# Tuning a minibinder against the synaptotagmin-17 C2 domain

The starting design is a 72-residue minibinder with two helices and a long C-terminal tail. Its N-terminus and second helix lie against the strands and adjoining loops of the target, a C2 domain of mouse synaptotagmin-17. All structures and effects described here are model predictions, untested by experiment.

Target sequence: ELGELLLSLNYLPSAGRLNVDIIRAKQLLQTDVSQGSDPFVKIQLVHGLKLVKTKKTSFLRGTIDPFYNESFSFKVPQEELENASLVFTVFGHNMKSSNDFIGRIVIGQYSSGPSESNHWRRMLNTHRTAVEQWH

Starting binder: LMADQFLQQRLRQLQQAAVDPRRSGASAATLRRAIMYAAFFKRILEITEKNDRRDAAAGGSLSQDKDVEEND

Structure prediction before any mutation:
Amino acid sequence: ELGELLLSLNYLPSAGRLNVDIIRAKQLLQTDVSQGSDPFVKIQLVHGLKLVKTKKTSFLRGTIDPFYNESFSFKVPQEELENASLVFTVFGHNMKSSNDFIGRIVIGQYSSGPSESNHWRRMLNTHRTAVEQWH
Amino acid sequence: LMADQFLQQRLRQLQQAAVDPRRSGASAATLRRAIMYAAFFKRILEITEKNDRRDAAAGGSLSQDKDVEEND
């Protein structure tokens, strides 16, 4: 198993803002037994097929159960929301080579699975309260 | 969390359904959805690979976050 990621989604229609909290992950796949994992999460906003914005958490050293509690806000006008997708990718940071891929999910217009689709739908139907879910 | 291998497998399944609609028995709307999903996942895998290669070439300073688009 690659692990699980806890994140929350909250859309603020009056502001045209999609707020994402990357809360924590657990039981992440360890890619370097001698050095452990230094995981971070990349969050990419995609409109249709076009990458619009990329944001990243800090990386946390030596853990497979990182606690981030980092918040991100994306400008997404309400008329564009139906075509928005968020791509979450968990990497292990590597100073000497490319980062180690750990896992990915997609939440939005295009969703990687039913759990992801359900999270998006609940966010759209829940006002004034962020919707938090493990993936 | 999903492995990229699983997303690639799903991409192949969606592409196969789009090419052979008689076998799947799918409606025209379902086939259009499959085509759109296949295009999306193909694009996401391309973006991820390109972005990771740029970061590695630049010396791996990922904590320096940027609001830069991935396309040129």
């Amino acid at each position: 198993e690659l692990g699980e990621l806890l994140l929350s989604l909250n859309y603020l229609p009056s502001a045209g803002r999609l707020n994402v909290d990357i809360i924590r992950a657990k039981q992440l796949l360890q890619t370097d037994v001698s050095q452990g994992s230094d995981p971070f999460v990349k969050i990419q906003l995609v409109h249709g097929l076009k990458l619009v914005k990329t944001k990243k958490t800090s990386f946390l050293r030596g853990t497979i159960d990182p606690f981030y509690n980092e918040s991100f806000s994306f400008k997404v006008p309400q008329e564009e929301l139906e075509n928005a997708s968020l791509v979450f990718t968990v990497f292990g940071h590597n100073m000497k080579s490319s980062n180690d891929f750990i896992g990915r999910i997609v939440i939005g217009q295009y969703s990687s699975g039913p759990s992801e689709s359900n999270h998006w739908r609940r966010m759209l139907n829940t006002h004034r309260t962020a919707v938090e879910q493990w993936h | 969390l999903m492995a990229d291998q699983f997303l690639q497998q799903r991409l192949r399944q969606l592409q196969q359904a789009a090419v052979d609609p008689r076998r799947s028995g799918a409606s025209a709307a379902t086939l259009r959805r499959a085509i759109m999903y296949a295009a999306f996942f193909k694009r996401i895998l391309e973006i991820t690979e390109k972005n990771d290669r740029r970061d590695a070439a630049a010396g791996g300073s990922l904590s320096q976050d940027k609001d830069v688009e991935e396309n040129d």

The binder's Leu1 nestles against target Leu5 and Val90, while its Met2 forms a backbone hydrogen bond with target Arg104. Helix 2 runs from target Tyr110, across a hydrophobic patch around Val46 and Val87, to Lys42. Mutations always refer to the binder, and each candidate is built on the best design so far.

## Helix 2 and the tail beyond it

The first candidate is M36L+T48W. Met36 rests on target Tyr110, and Thr48 touches and hydrogen-bonds to target Arg104. Predicted affinity stands level with that of the start, which stays in place. Leu36 and Trp48 keep the same partners, without the hydrogen bond. A broad indole against arginine may make up for that loss.

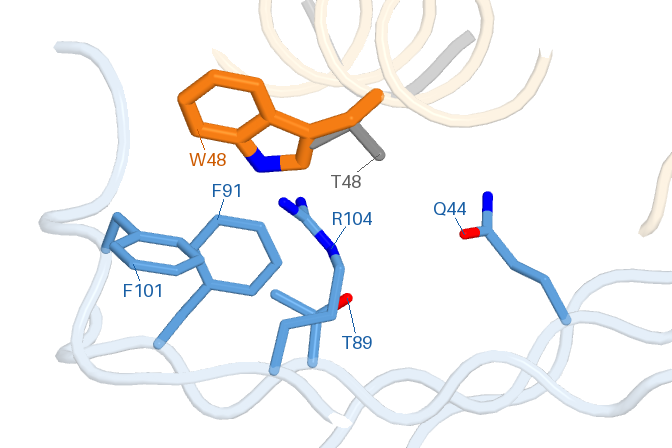
T48W near target Phe91, Phe101 and Arg104, with the old side chain gray, the new one orange and target residues blue. Only one of the repeated predictions is pictured each time, with dashes for its possible hydrogen bonds; the text follows the consensus of the predictions, so the two can differ.

I44K+D67A changes Ile44, which sits on target Val87, and Asp67, which only grazes target Lys55. Under this pair, modelled binding is far worse, and it is dropped. The model cannot place the binder reliably, so there are no new contacts to read. The likely cause is the cost of burying a lysine charge in a hydrophobic patch.

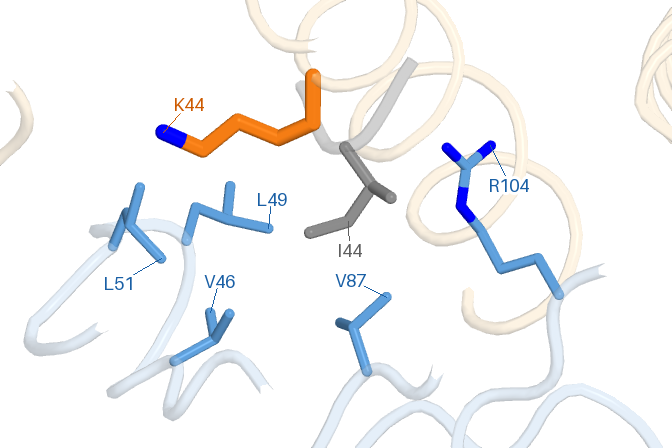
I44K among target Val46, Leu49, Leu51 and Val87.

In Y37I+F40M, the outgoing Tyr37 touches target Tyr110 and hydrogen-bonds to the backbone of target Gln109. Phe40 contacts target Val46, Leu49, Ser85, Val106 and Tyr110. On a quick pass, the pair seems binding-neutral in the model and is not kept. The binder shifts, with Met40 on target Gly48, Leu49 and Tyr110. Ile37 still reaches that tyrosine but loses the hydrogen bond. Both mutations could be neutral, or they could cancel.

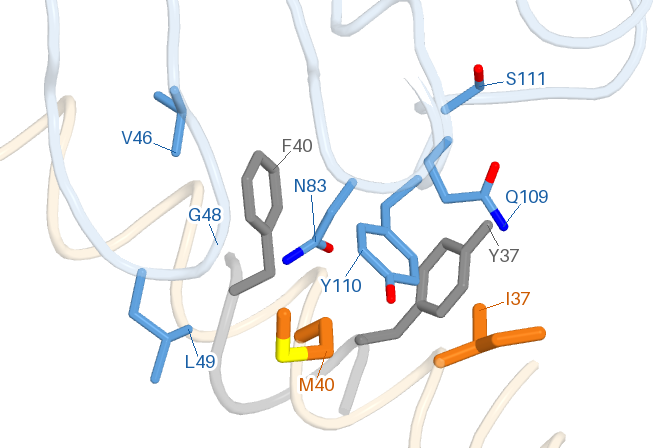
Y37I+F40M beside target Leu49, Gln109 and Tyr110.

L62H+D65Q alters the tail, where Leu62 has no regular partner and Asp65 brushes target Lys56. This binder is a predicted hit comparable to the start, which remains the reference. His62 skims target Phe59 and Gln65 skims target Lys56, probably too lightly to matter.

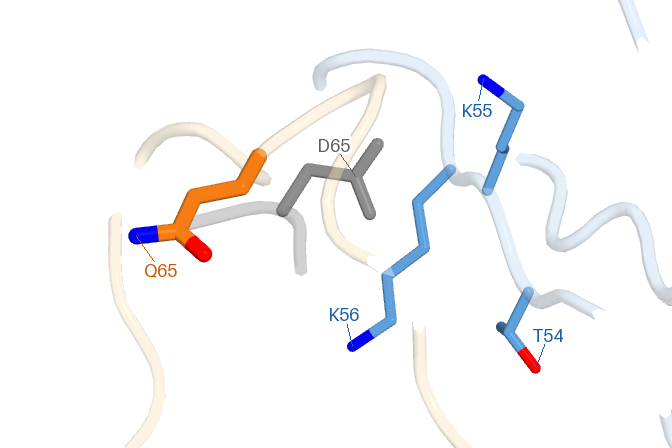
D65Q near target Thr54, Lys55 and Lys56.

F40M alone replaces the ring lying between target Val46, Leu49, Val106 and Tyr110. Computed affinity stands above that of the start, making this the best design so far. Met40 touches target Leu49 and Tyr110, and the binder resettles. Its Arg10 now hydrogen-bonds to the backbone of target Ser112, its Tyr37 switches to the backbone of target Ser111, and its Asp4 loses a salt bridge to target Arg104. Flexible methionine may allow a better overall seating than the rigid ring does. The comparison also suggests that Y37I cancels this benefit in the earlier pair.

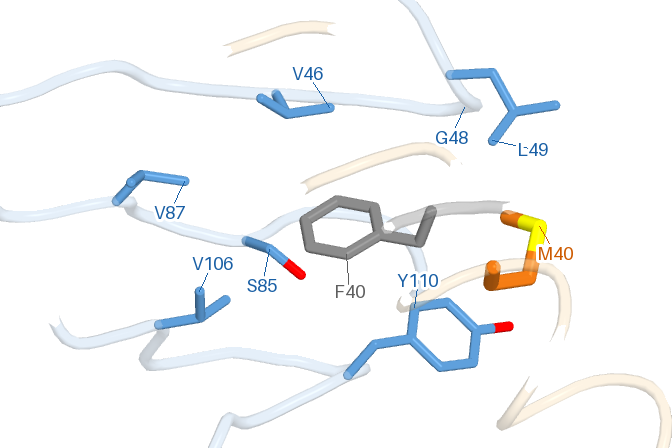
F40M amid target Val46, Leu49, Val106 and Tyr110.

## The two ends of the chain

E69D+N71M changes two tail residues with no lasting hold on the target. Under these mutations, predicted binding is essentially unaffected, and neither is carried forward. Asp69 forms salt bridges with target Arg17 and Lys53, while Met71 stays free. Exposed ion pairs may barely repay the cost of ordering a flexible tail.

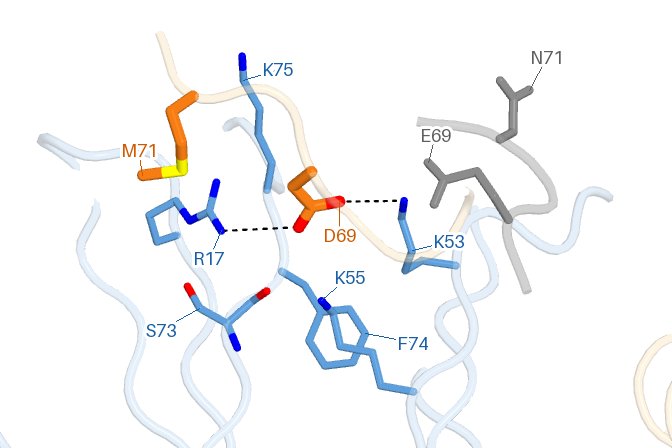
E69D+N71M near target Arg17 and Lys53, with the old binder overlaid on the new pose.

S63P replaces a tail serine that has no settled contact. The prediction makes it look binding-neutral, so it is set aside. Pro63 finds no partner either, and stiffening the backbone here apparently matters little.

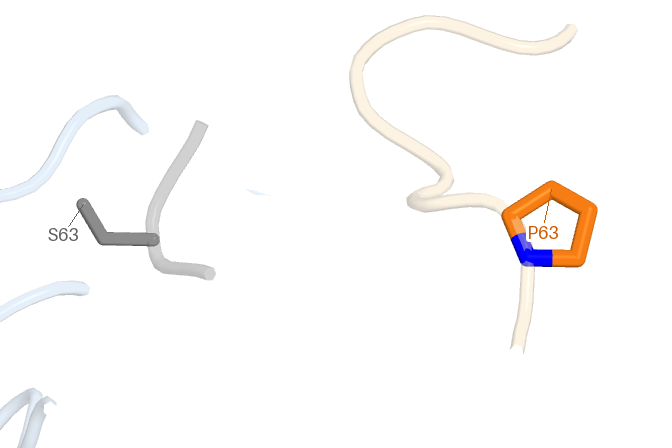
S63P with the old binder overlaid on the new pose and no target residue near enough to draw.

L1F+N51M involves both ends of the interface. Leu1 touches target Gly3, Leu5, Val90 and Gly103, while binder Asn51 hydrogen-bonds to target Lys42 and Gln44 and leans on target Leu51. The result is a computed hit comparable to the best design so far, and is not adopted. Phe1 additionally reaches target Glu4, Arg104 and Ile105, whereas Met51 keeps only the leucine contact. Extra packing at one site may offset lost hydrogen bonds at the other.

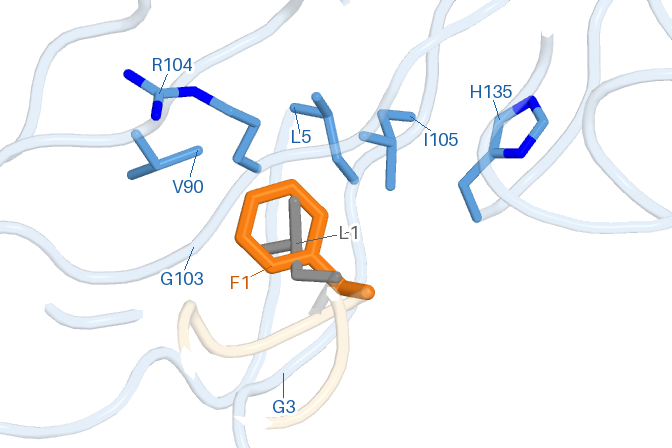
L1F against target Leu5, Val90, Arg104 and Ile105.

D72E lengthens the C-terminal residue, which has no stable partner. Expected affinity stands level with that of the best design so far, so Asp72 stays. Glu72 is equally unengaged, which probably explains the tie.

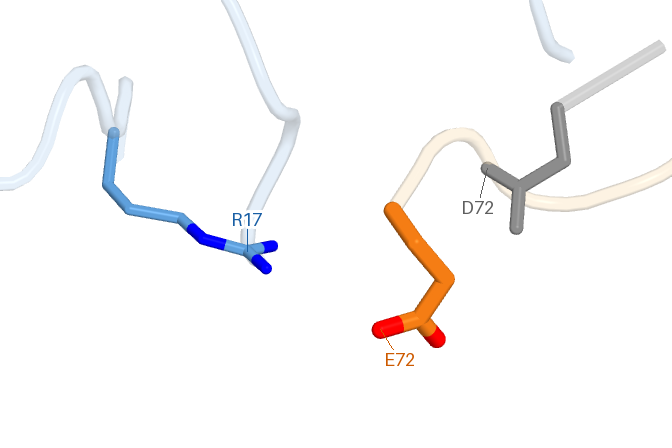
D72E near target Arg17, with the old binder overlaid on the new pose.

## The flanks at target Lys42 and Tyr110

P21A+N51H changes Pro21, in helix 1 and off the interface, and Asn51, the hydrogen-bond partner of target Lys42 and Gln44. Under this pair, predicted binding is far better, and it becomes the best design so far. His51 preserves the hydrogen bonds and the contact with target Leu51, and adds packing against target Lys42 and Thr54. Binder Arg10 also gains a bond to the backbone of target Ser111. Imidazole plausibly suits this site by combining polar atoms with a flat packing face. Ala21 makes no contact but may steady its helix, so the credit cannot be divided.

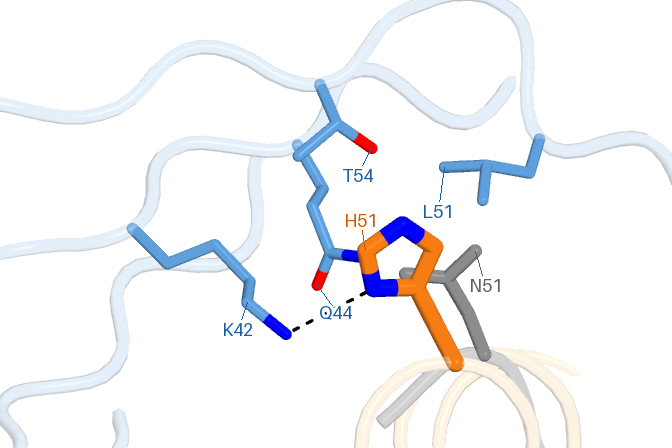
N51H among target Lys42, Gln44, Leu51 and Thr54.

Next is Y37W+L62K. Tyr37 holds target Tyr110 and the Ser111 backbone, and Leu62 now lies against the target's Phe40. At a quick pass, the pair seems to hurt modelled binding and is left behind. Trp37 keeps the packing but loses the hydrogen bond, binder Arg10 also lets go of target Ser111, and Lys62 has no regular contact. Either the lost bonds or the lost tail contact could be responsible.

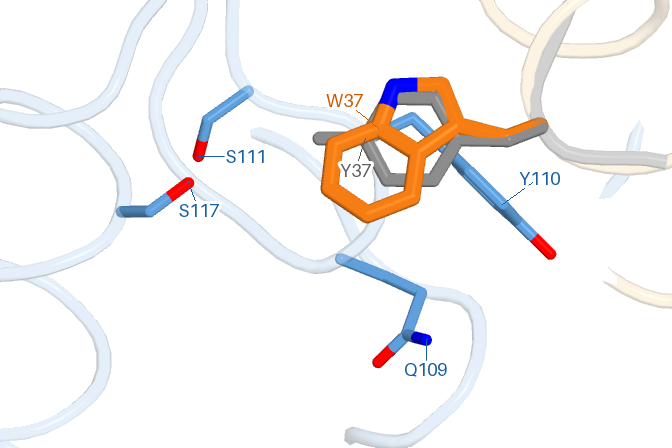
Y37W beside target Gln109, Tyr110 and Ser111.

L1M+Y37H changes that same binder tyrosine along with the leucine on target Leu5 and Val90. This binder is predicted to be a comparable hit, leaving the best design so far unchanged. Met1 adds a contact with target Ile105, and His37 retains both the packing and the backbone bond. Together with the isoleucine and tryptophan variants, this suggests that position 37 benefits from a ring that can place a hydrogen bond on the target loop.

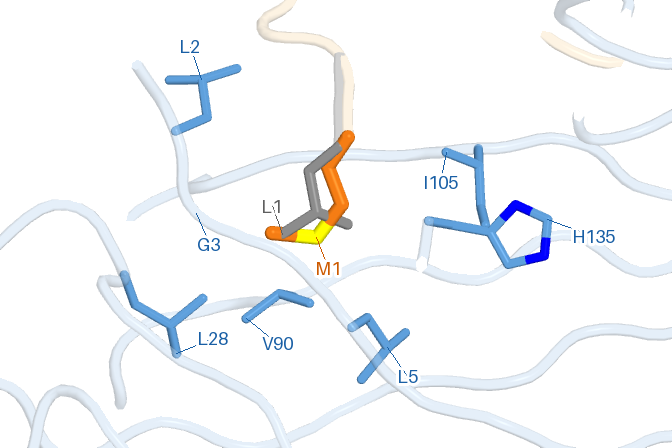
L1M near target Leu5, Val90 and Ile105.

## The tail and helix 1

D67A+N71Y swaps two tail residues that lack consistent contacts. Modelled affinity stands level with that of the best design so far, and neither is kept. The new side chains stay unengaged too. Since D67A is tolerated here, I44K looks all the more like the cause of the earlier large loss.

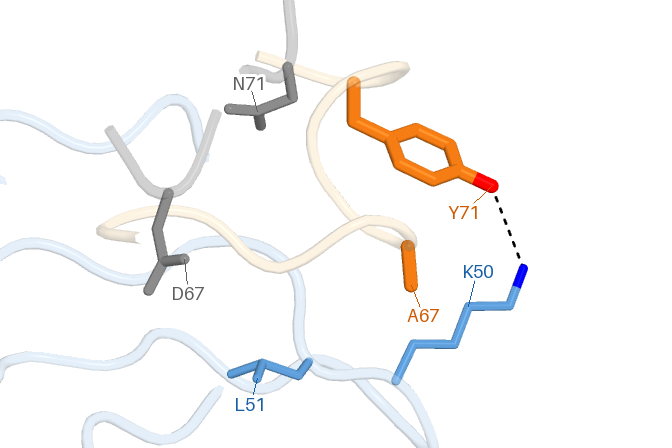
D67A+N71Y near target Lys50 and Leu51, with the old binder overlaid on the new pose.

L7A trims the helix 1 leucine lying against target Arg104. Under L7A, computed binding is far worse, so Leu7 stays. Ala7 no longer holds the arginine, and binder Arg10 loses its bond to target Ser111. Binder Asp4 regains its salt bridge to target Arg104, without rescuing the design. Leucine probably braces helix 1 by covering the arginine's aliphatic stem.

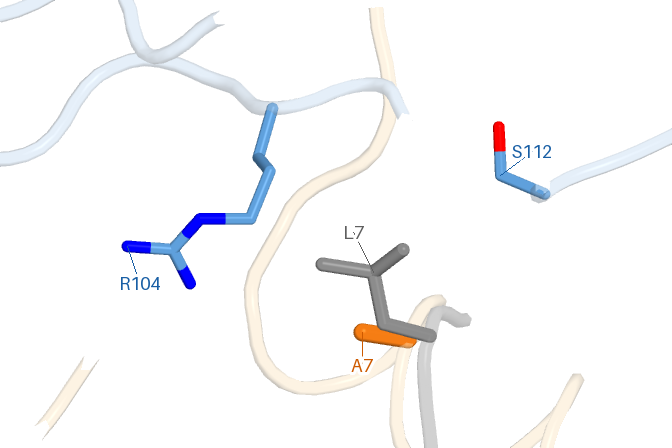
L7A beside target Arg104 and Ser112.

## The C-terminal half of helix 2

In A3S+I47V, Ala3 only brushes target Leu2 and Phe101, while Ile47 contacts target Leu49, Lys50 and Leu51. The pair seems to help predicted binding and gives the new best design so far. Ser3 remains just as peripheral. Val47 sits on target Val46 and Leu51, and binder Ile44 now reaches target Val46 too. The smaller side chain may let the helix settle closer, though neither mutation is tested alone.

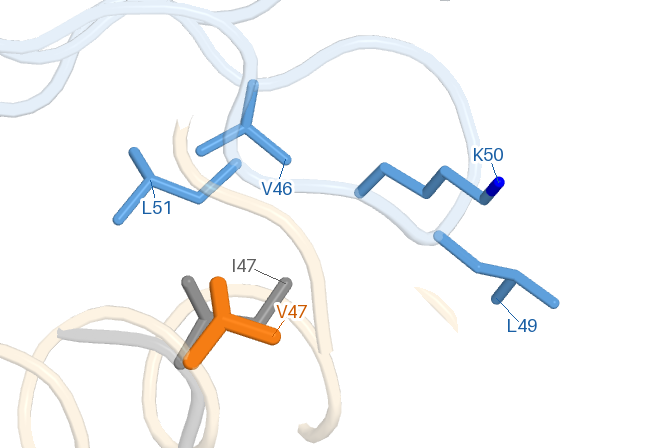
I47V among target Val46, Leu49, Lys50 and Leu51.

D4Q+V47I changes Asp4, which grazes target Phe101, and the valine on target Val46 and Leu51. The model rates this binder a hit comparable to the best design so far, which is retained. Gln4 rests on target Phe101, and Ile47 trades target Val46 for Lys50. Gln4 may offset a loss at position 47, or Ser3 may matter more than its contacts suggest, so a preference for valine remains uncertain.

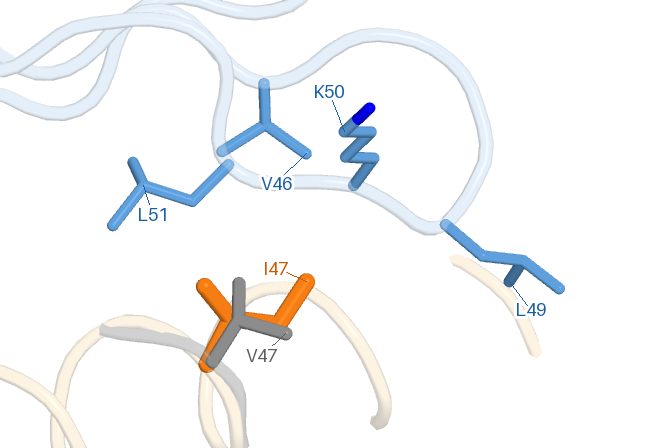
V47I beside target Val46, Lys50 and Leu51.

D55E extends the aspartate that forms salt bridges with target Lys42 and Lys56. Predicted affinity stands level with that of the best design so far, and Asp55 stays. Glu55 bridges the same lysines, whose flexibility probably accommodates either length.

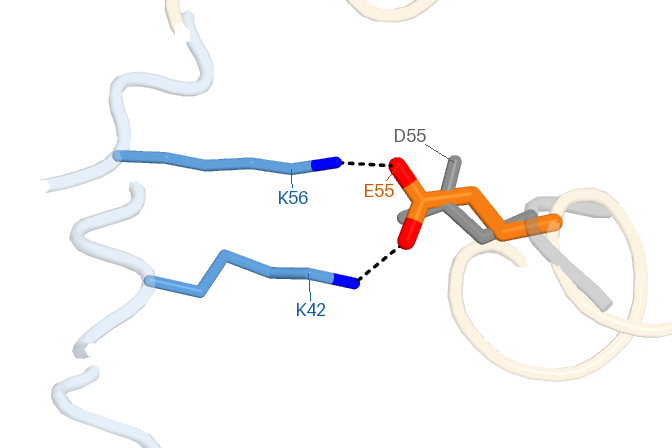
D55E with target Lys42 and Lys56.

## What this target wants from a binder

The best design overall carries A3S+P21A+F40M+I47V+N51H. It is predicted to bind far better than the start, with a confidently modelled interface.

Final binder: LMSDQFLQQRLRQLQQAAVDARRSGASAATLRRAIMYAAMFKRILEVTEKHDRRDAAAGGSLSQDKDVEEND

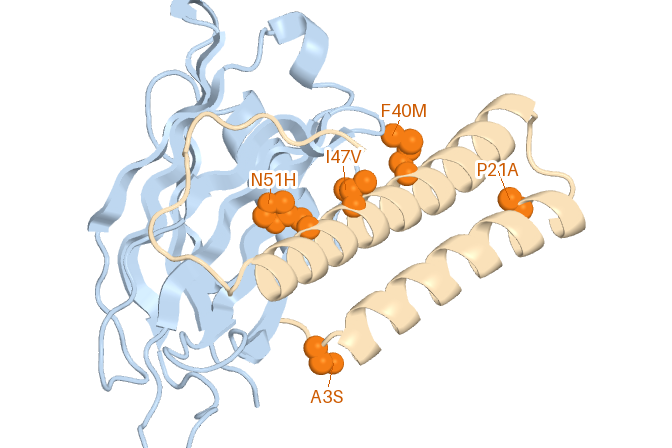
The final complex, with the target pale blue, the binder pale orange and side chains that differ from the start as orange spheres.

At the binder's N-terminus, the predictions favor a hydrophobic residue 1, the Met2 backbone paired with target Arg104, and especially leucine at position 7 against that arginine. The target loop from Tyr110 to Ser112 is held by binder Arg10 and a hydrogen-bonding ring at position 37, either tyrosine or histidine.

Along helix 2, they favor methionine over phenylalanine at 40, with nonpolar Phe41, Ile44 and valine or isoleucine at 47 covering the hydrophobic patch. Farther along, the favored chemistry turns polar: histidine at 51, tested only alongside Ala21, meets target Lys42 and Gln44, and acidic residues at 52 and 55 face the target's basic side chains.

The changes to avoid are a buried charge at 44, truncation to alanine at 7 and, less certainly, loss of the hydrogen bond from 37. Mutations confined to the tail make little predicted difference, even when they add salt bridges.